Interviewer: The target is 3-dehydroquinate dehydratase from Gammaproteobacteria: MTILLIRHTPSNAVPDASPLPLPARVAGHRLACRDCDSLPALVRCLQRAQRSRPALVLIATAAVDAPQWARYGQALRTALEDLPAPYIEMASNDDDALDEHLHPQHAPAARVVCSSGRQDACRLSLAIAAHRLQAVEG

The starting nanobody, numbered sequentially along its chain, is: QVQLVESGGGMVQPGGSLRLSCAASGFTFSNYYMSWVRRAPGKGPEWVSTIFYDDGNKNYADSVKGRFTISRDNAKNTLYLQMNSLKPEDTALYYCAAFNLTEAHPHWGQGTQVTVSS

Co-folded model of the target and the binder:
Amino acid sequence: MTILLIRHTPSNAVPDASPLPLPARVAGHRLACRDCDSLPALVRCLQRAQRSRPALVLIATAAVDAPQWARYGQALRTALEDLPAPYIEMASNDDDALDEHLHPQHAPAARVVCSSGRQDACRLSLAIAAHRLQAVEG
Amino acid sequence: QVQLVESGGGMVQPGGSLRLSCAASGFTFSNYYMSWVRRAPGKGPEWVSTIFYDDGNKNYADSVKGRFTISRDNAKNTLYLQMNSLKPEDTALYYCAAFNLTEAHPHWGQGTQVTVSS
Repeated sequence: MTILLIRHTPSNAVPDASPLPLPARVAGHRLACRDCDSLPALVRCLQRAQRSRPALVLIATAAVDAPQWARYGQALRTALEDLPAPYIEMASNDDDALDEHLHPQHAPAARVVCSSGRQDACRLSLAIAAHRLQAVEG
Repeated sequence: QVQLVESGGGMVQPGGSLRLSCAASGFTFSNYYMSWVRRAPGKGPEWVSTIFYDDGNKNYADSVKGRFTISRDNAKNTLYLQMNSLKPEDTALYYCAAFNLTEAHPHWGQGTQVTVSS
């Protein structure tokens, strides 16, 4: 079983000088990571996830301007609505959240916003995923 | 050995408050993300809240947001859940859970019962 982390990092963004080291596995699930540098690439990543059927999708979002929302928003909303898996959004502020702009019928299982940055949002989201995906009671 | 021991559960009327505690031992508490997870009778586990290894970043399930507050005291190795405006649907066994990225699997306590009824 796989947890899929998709990171939207627009091509004009400054690279993170200290990238977050990611574990190979979380709660017995393999952690796979995909980087997307545009909204069309994000749509394609989500469409691939519809076929590969991960147990959970984590989506790290970035700032997107109004023309990009107008241009790609419908395709992105449809891609989210067609996901067979639950997903968690992670962002540095509420305005970056996909749900805030798209209101898909398939709402996120959690929206994790950390003003300290996306790396902290990612760490918290992985902890939520671990505790959400346990199949066995303690 | 790792131990997580919850306490503070009990019976309370709707609208009431409880504060849950989880005493941790056997590991370096400040290196772990901590969560509360609850289980109603006949249901599977429901994630309630998670907190970073410091008291800064927190997240809540929509069903409890605005009513519950998670906190931790790393000097006392204790996790807390302040539960206000309790509703009958909050009735459950509440578990403390710990997660560290390097270990890749959570640890669980035995749970403390919360019952909200008239």

All structures and binding effects here are computed, not measured.

What does Y53E/F99L/T102Y do?

Designer: The binder's F99, in CDR3, lies against target V26, L126, A127, A130 and H131, while its Y53 and T102 have no steady partner. The design is predicted to bind better and is kept. L99 touches only target A127 and H131, and E53 finds no lasting contact. Y102 hydrogen-bonds to the backbone of target P21 and rests on P23. That new hold on a loop may explain the gain, though no mutation is isolated.

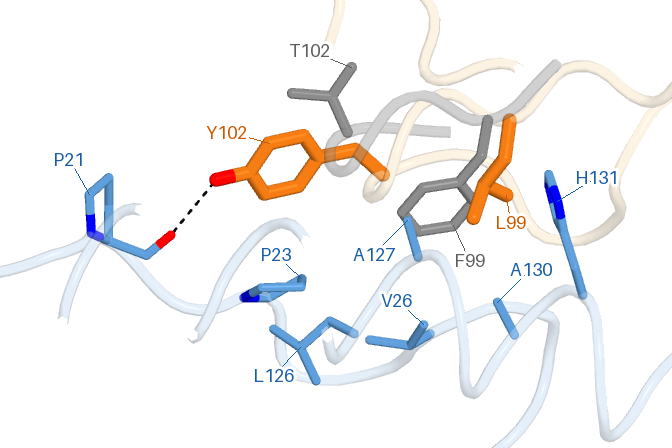
F99L/T102Y, old side chains gray and new ones orange, with target P21, P23, A127 and H131 among the residues in blue. These views use one predicted model apiece and draw its polar contacts as dashes; a bond that most other predictions lack is treated as absent in the text.

Interviewer: And Y33F, in CDR1?

Designer: Y33 touches target R123 and A127 and hydrogen-bonds to R123. Predicted affinity rises, so F33 stays. The hydrogen bond goes, but the ring now also meets target L124, suggesting that this patch of helix rewards nonpolar contact more than a hydroxyl.

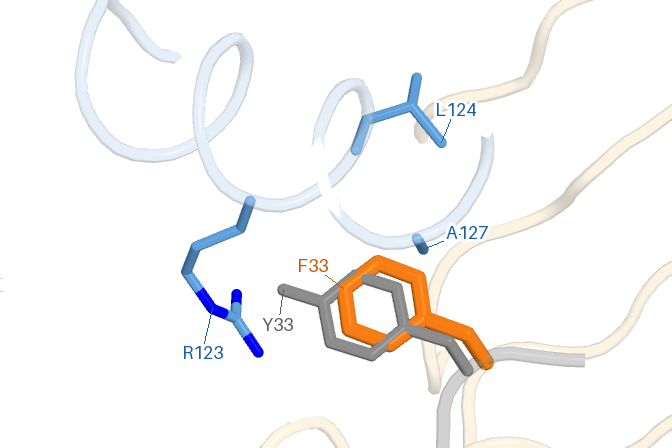
Y33F beside target R123, L124 and A127.

Interviewer: What about D55G, in CDR2?

Designer: D55 has no stable contact with the target. The predicted effect is negative, and the mutation is dropped. Glycine makes no contact either, and small shifts at the binder's framework tryptophans offer no clear explanation.

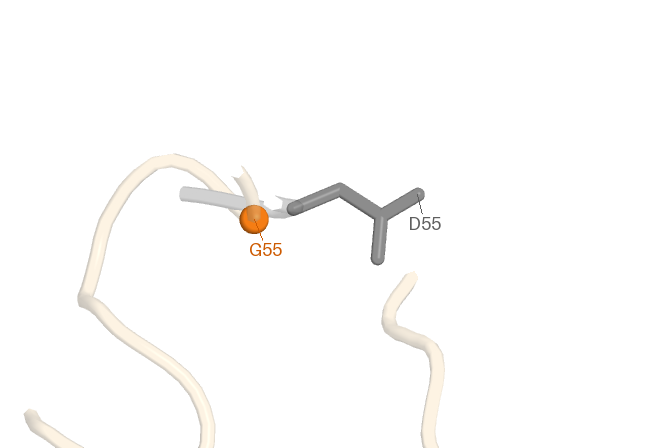
D55G, with no target residue close enough to draw.

Interviewer: How does F52S/K58A fare?

Designer: In CDR2, F52 covers target D120, R123 and L124, and K58 grazes L124. The pair comes out ahead in the prediction and becomes the best design so far. S52 has no steady partner, A58 still grazes L124, and the binder's W108 gains target Q134 and A135. Removing bulk may let the nanobody settle differently.

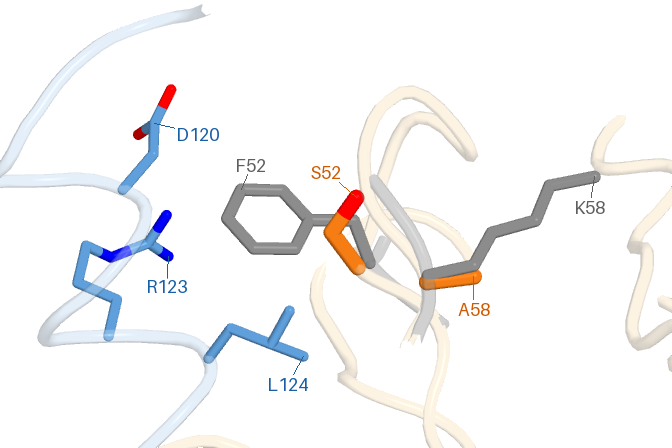
F52S/K58A near target D120, R123 and L124.

Interviewer: What happens with E53P/L99F/Y102D?

Designer: By now E53 forms a salt bridge with target R123. L99 touches target A127 and H131, and Y102 holds P21 and P23. The design is predicted to bind worse and is set aside. F99 adds target A130, but P53 and D102 both disengage. Losing the salt bridge and the loop contact probably outweighs the extra packing.

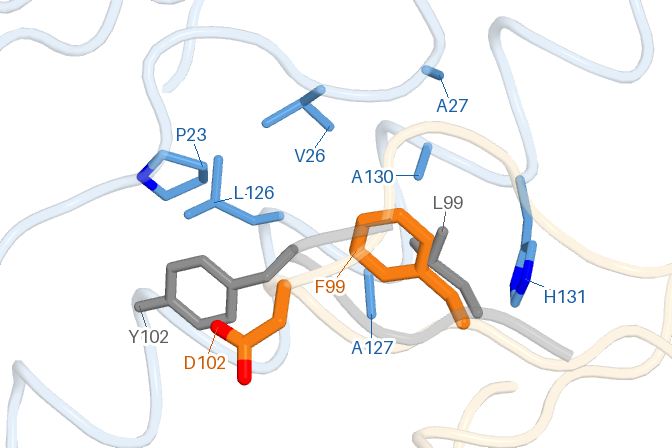
L99F/Y102D with target P23, A127, A130 and H131.

Interviewer: And N57L/A98G/L99H/Y102F?

Designer: N57 touches target C114 and hydrogen-bonds to S116, A98 skims target H131, and L99 and Y102 sit as before. Predicted affinity falls sharply, so none is kept. L57 meets target C114 and D120, G98 still skims H131, H99 touches A130 and H131, and F102 retains P23. Neither L57 nor F102 has a side chain that can hydrogen-bond, and the lost bonds to target S116 and P21 plausibly contribute.

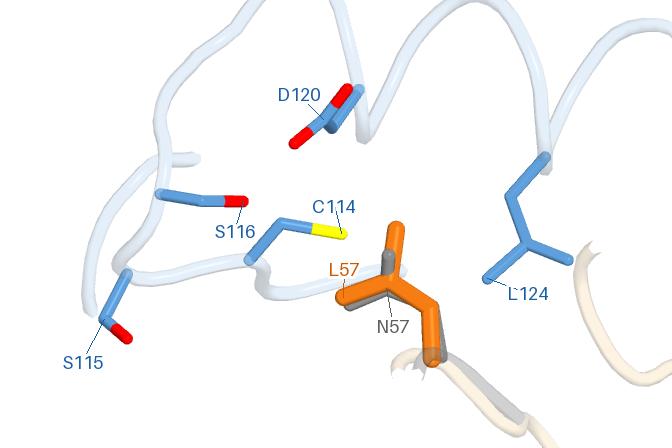
N57L near target C114, S116 and D120.

Interviewer: What does S35T do?

Designer: S35, in CDR1, touches and hydrogen-bonds to target H131. The mutation is predicted to be deleterious, and serine stays. Threonine keeps both interactions, but the binder's W47, A97 and W108 lose target A110, H131 and Q134, respectively. The added methyl may crowd a tight spot.

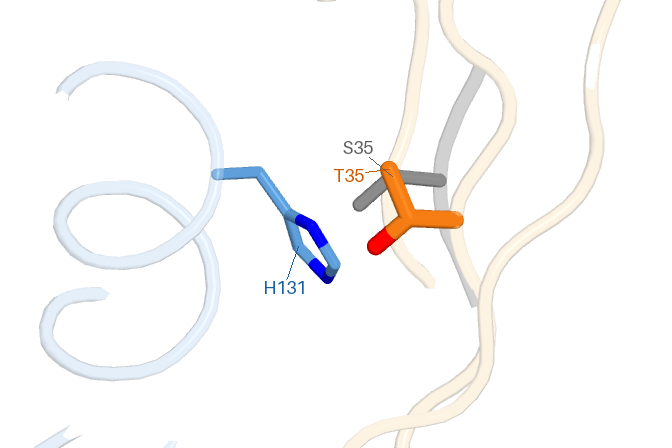
S35T beside target H131.

Interviewer: How about A58M/N59I/Y102L?

Designer: A58 brushes target L124, N59 bonds to the R111 backbone and touches I128, and Y102 holds the target's proline-rich loop. This comes out behind in the prediction and is discarded. I59 lies against target V112, L124 and I128 but loses the hydrogen bond, while M58 and L102 have no steady partners. More hydrophobic contact apparently does not repay the lost anchors.

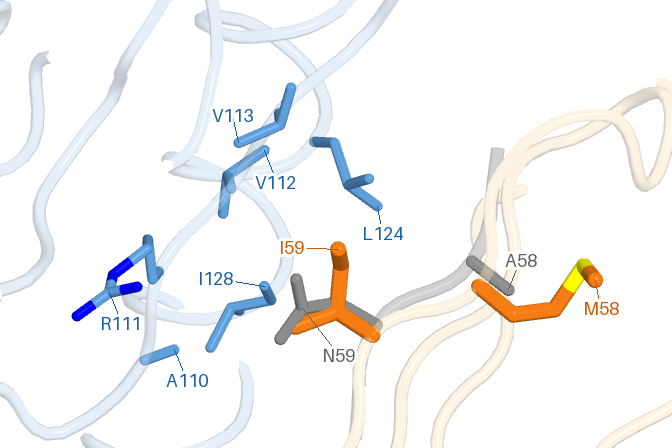
A58M/N59I with target R111, V112, L124 and I128.

Interviewer: And A104D, in CDR3?

Designer: A104 makes a backbone-to-backbone hydrogen bond with target G28. The mutation is predicted to be neutral and is not adopted. Aspartate makes the same bond, which needs no side chain, and that likely explains the indifference.

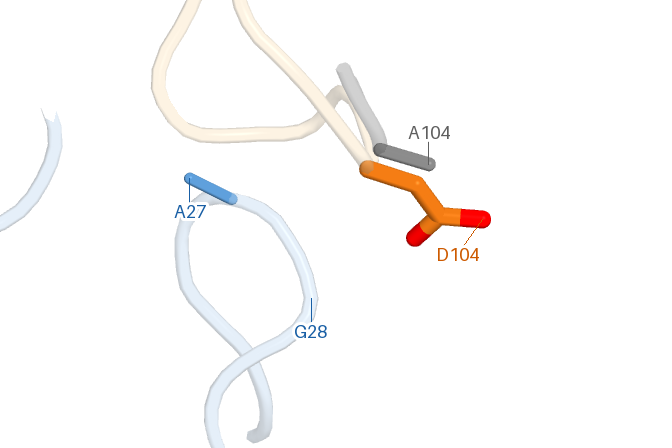
A104D beside target A27 and G28.

Interviewer: What comes of S35N/N59Y?

Designer: S35 bonds to target H131, and N59 to the target's R111 backbone. The design is predicted to bind far worse and is dropped. Both bonds survive, and Y59 spreads over target A110, R111, V112 and I128. Elsewhere, though, the binder's N57 loses its bond to target S116, W47 loses A110 and L101 loses A127. The larger side chains may push the binder out of position.

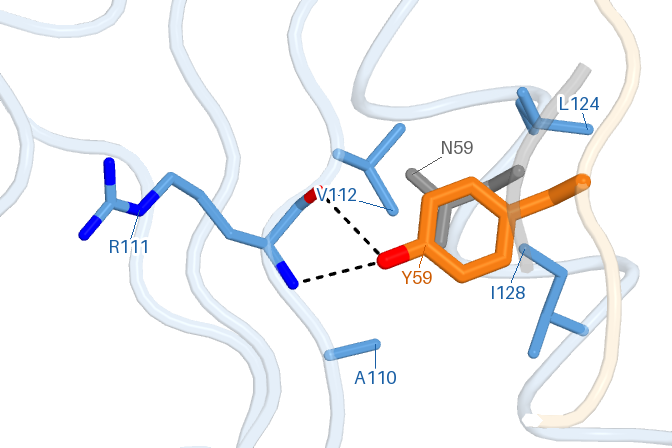
N59Y with target A110, R111, V112 and I128.

Interviewer: And N57Y/Y102E/P106T?

Designer: N57 engages target C114 and S116, Y102 holds P21 and P23, and P106 touches A27, H131 and Q134. Predicted affinity falls, leaving the best design so far unchanged. Y57 trades the bond to target S116 for contact with D120, E102 lets go of the loop, and T106 loses A27. Any of these could matter.

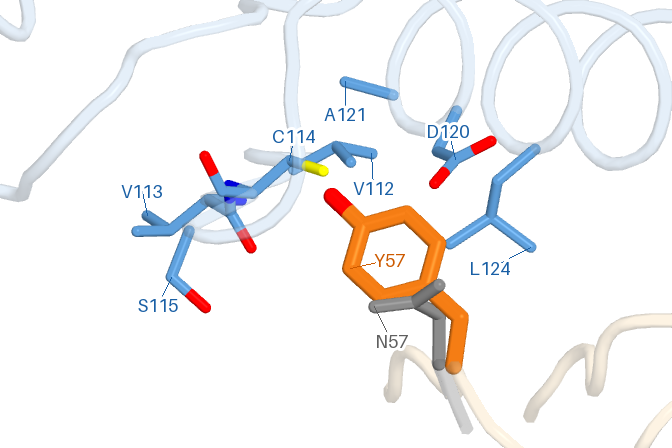
N57Y near target C114, S115 and D120.

Interviewer: What about F33W/E53D?

Designer: F33 rests on target R123, L124 and A127, and E53 pairs with R123. The predicted effect is strongly negative, and neither is retained. The model cannot place this binder reliably, so there are no contacts to interpret. A bulkier ring or a shorter acid might fit poorly around target R123, but that is conjecture.

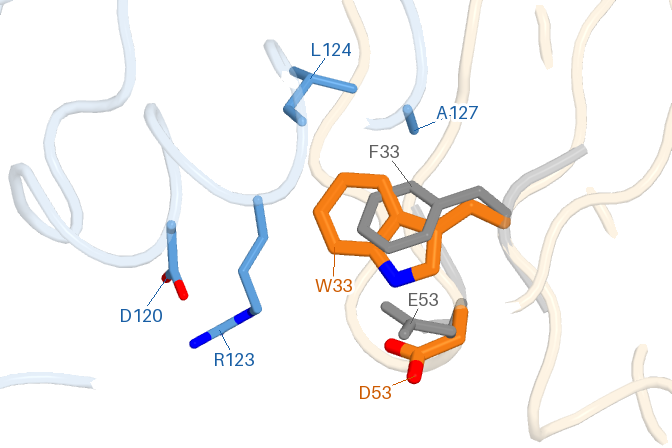
F33W/E53D with target D120, R123, L124 and A127.

Interviewer: How does A98N/A104T do?

Designer: A98 only skims target H131, and A104 bonds to target G28. The pair is predicted to be deleterious and is left out. N98 gains a backbone hydrogen bond to H131 and T104 keeps the bond to G28, so the contacts do not explain the result.

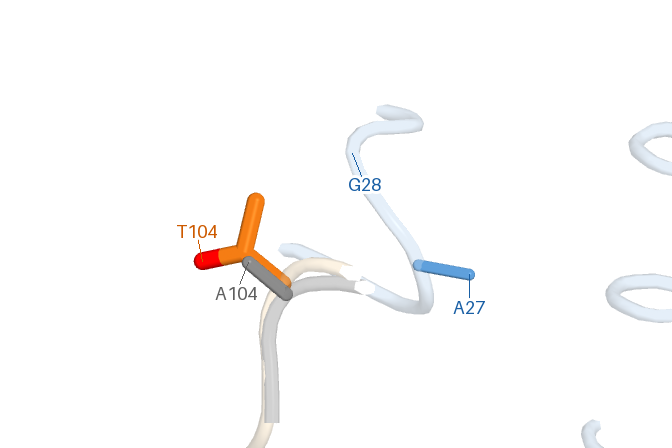
A104T beside target A27 and G28.

Interviewer: And E53W/A58T/L99F/Y102D?

Designer: E53 pairs with target R123, A58 grazes L124, L99 touches A127 and H131, and Y102 holds P21 and P23. The design comes out far behind in the prediction and is discarded. W53 touches target R123 without a charge to pair, T58 changes little, and D102 disengages. F99 adds target V26 and A130, seemingly too little to offset those losses.

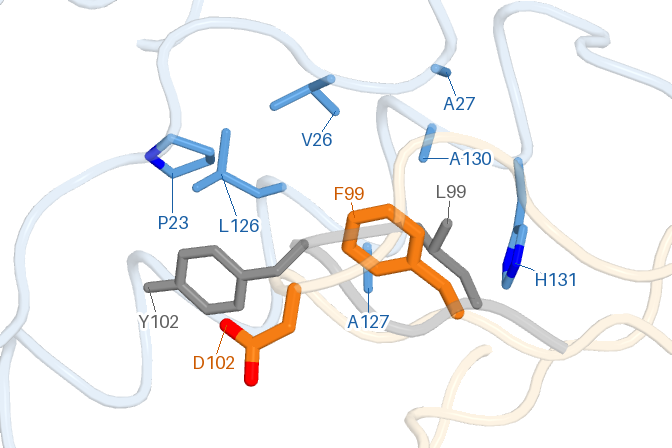
L99F/Y102D with target P23, V26, A127, A130 and H131.

Interviewer: What does F33L/L99R do?

Designer: Both sit on the target helix, F33 over R123, L124 and A127, and L99 over A127 and H131. This is predicted to bind worse and is not kept. L33 loses target R123. R99 touches target A127 and A130 and hydrogen-bonds to Q134, but leaves H131. Reduced coverage at 33, or a charge beside nonpolar alanines, could be responsible.

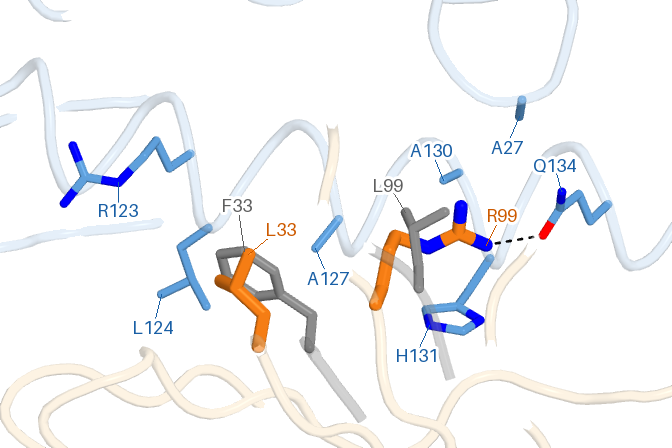
F33L/L99R with target R123, A127, A130, H131 and Q134.

Interviewer: How about D55G/A98S/A104D/P106Q?

Designer: D55 has no steady partner, A98 skims target H131, A104 bonds to G28, and P106 touches A27, H131 and Q134. The combination is predicted to be beneficial and becomes the best design so far. G55 stays free, S98 makes a backbone hydrogen bond to target H131, and Q106 retains H131 and Q134. D104 now touches target V26 and A27 and bonds to the backbone of A27 and G28. Alone, D55G is predicted to be deleterious and A104D neutral, so the gain likely involves S98, Q106 or a joint reshaping of CDR3.

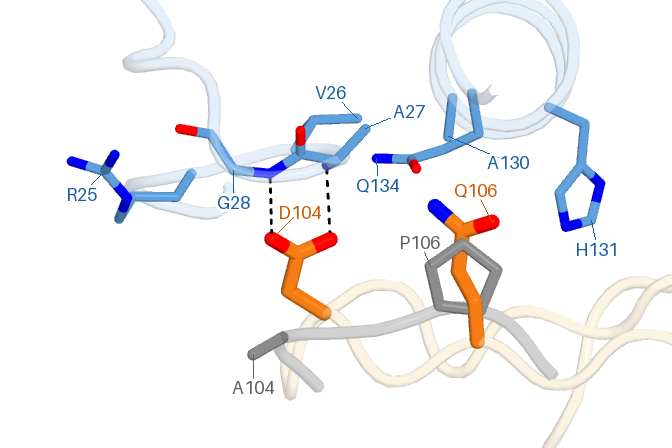
A104D/P106Q with target V26, A27, G28, H131 and Q134.

Interviewer: And A97S/L99W?

Designer: A97 touches target H131, and L99 now covers A127, A130 and H131. Predicted affinity is about the same, so neither is adopted. S97 hydrogen-bonds to target H131, while W99 leaves it and reaches V26 and L126. The binder's S98 loses its hydrogen bond and Y102 its hold on the loop, so gains and losses may cancel.

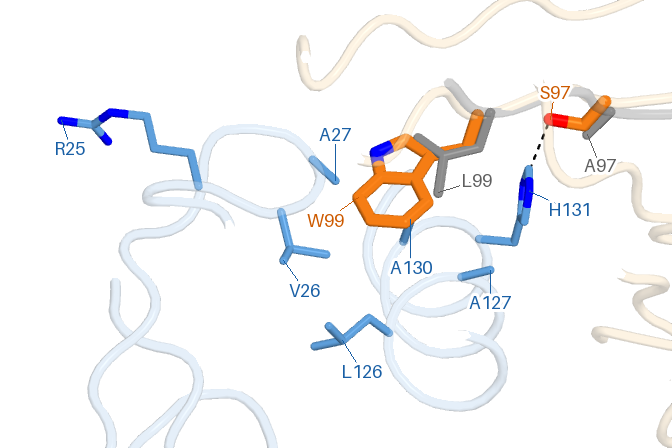
A97S/L99W with target V26, L126, A127, A130 and H131.

Interviewer: Which design is best overall?

Designer: The one carrying Y33F/F52S/Y53E/D55G/K58A/A98S/F99L/T102Y/A104D/P106Q. It is predicted to bind far better than the start, with a confidently modelled interface: QVQLVESGGGMVQPGGSLRLSCAASGFTFSNYFMSWVRRAPGKGPEWVSTISEDGGNANYADSVKGRFTISRDNAKNTLYLQMNSLKPEDTALYYCASLNLYEDHQHWGQGTQVTVSS

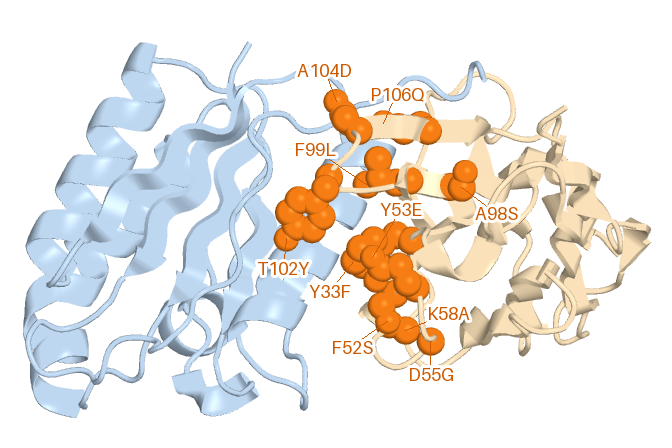
The final complex, target pale blue and binder pale orange, with side chains that differ from the start as orange spheres.

Interviewer: What does this target want from a binder?

Designer: The predictions favor largely nonpolar cover for the target helix from R123 to H131, supplied by the binder's F33, W47, T50, L99 and L101. Phenylalanine is preferred to tyrosine at 33, and serine to threonine at 35, facing target H131, which the binder's A97, S98, Q106 and W108 also meet.

Around that core, they favor polar anchors: glutamate at 53 for target R123, asparagines at 57 and 59 for S116 and the R111 backbone, and tyrosine at 102 for P21 and P23. Aspartate at 104 grips the target's A27 and G28 backbone, but appears in an improved design only alongside other mutations.

They argue against enlarging binder position 35, pairing tryptophan at 33 with aspartate at 53, and trading polar anchors for more packing. Most of these preferences come from combined mutations, so they are less certain for any single position.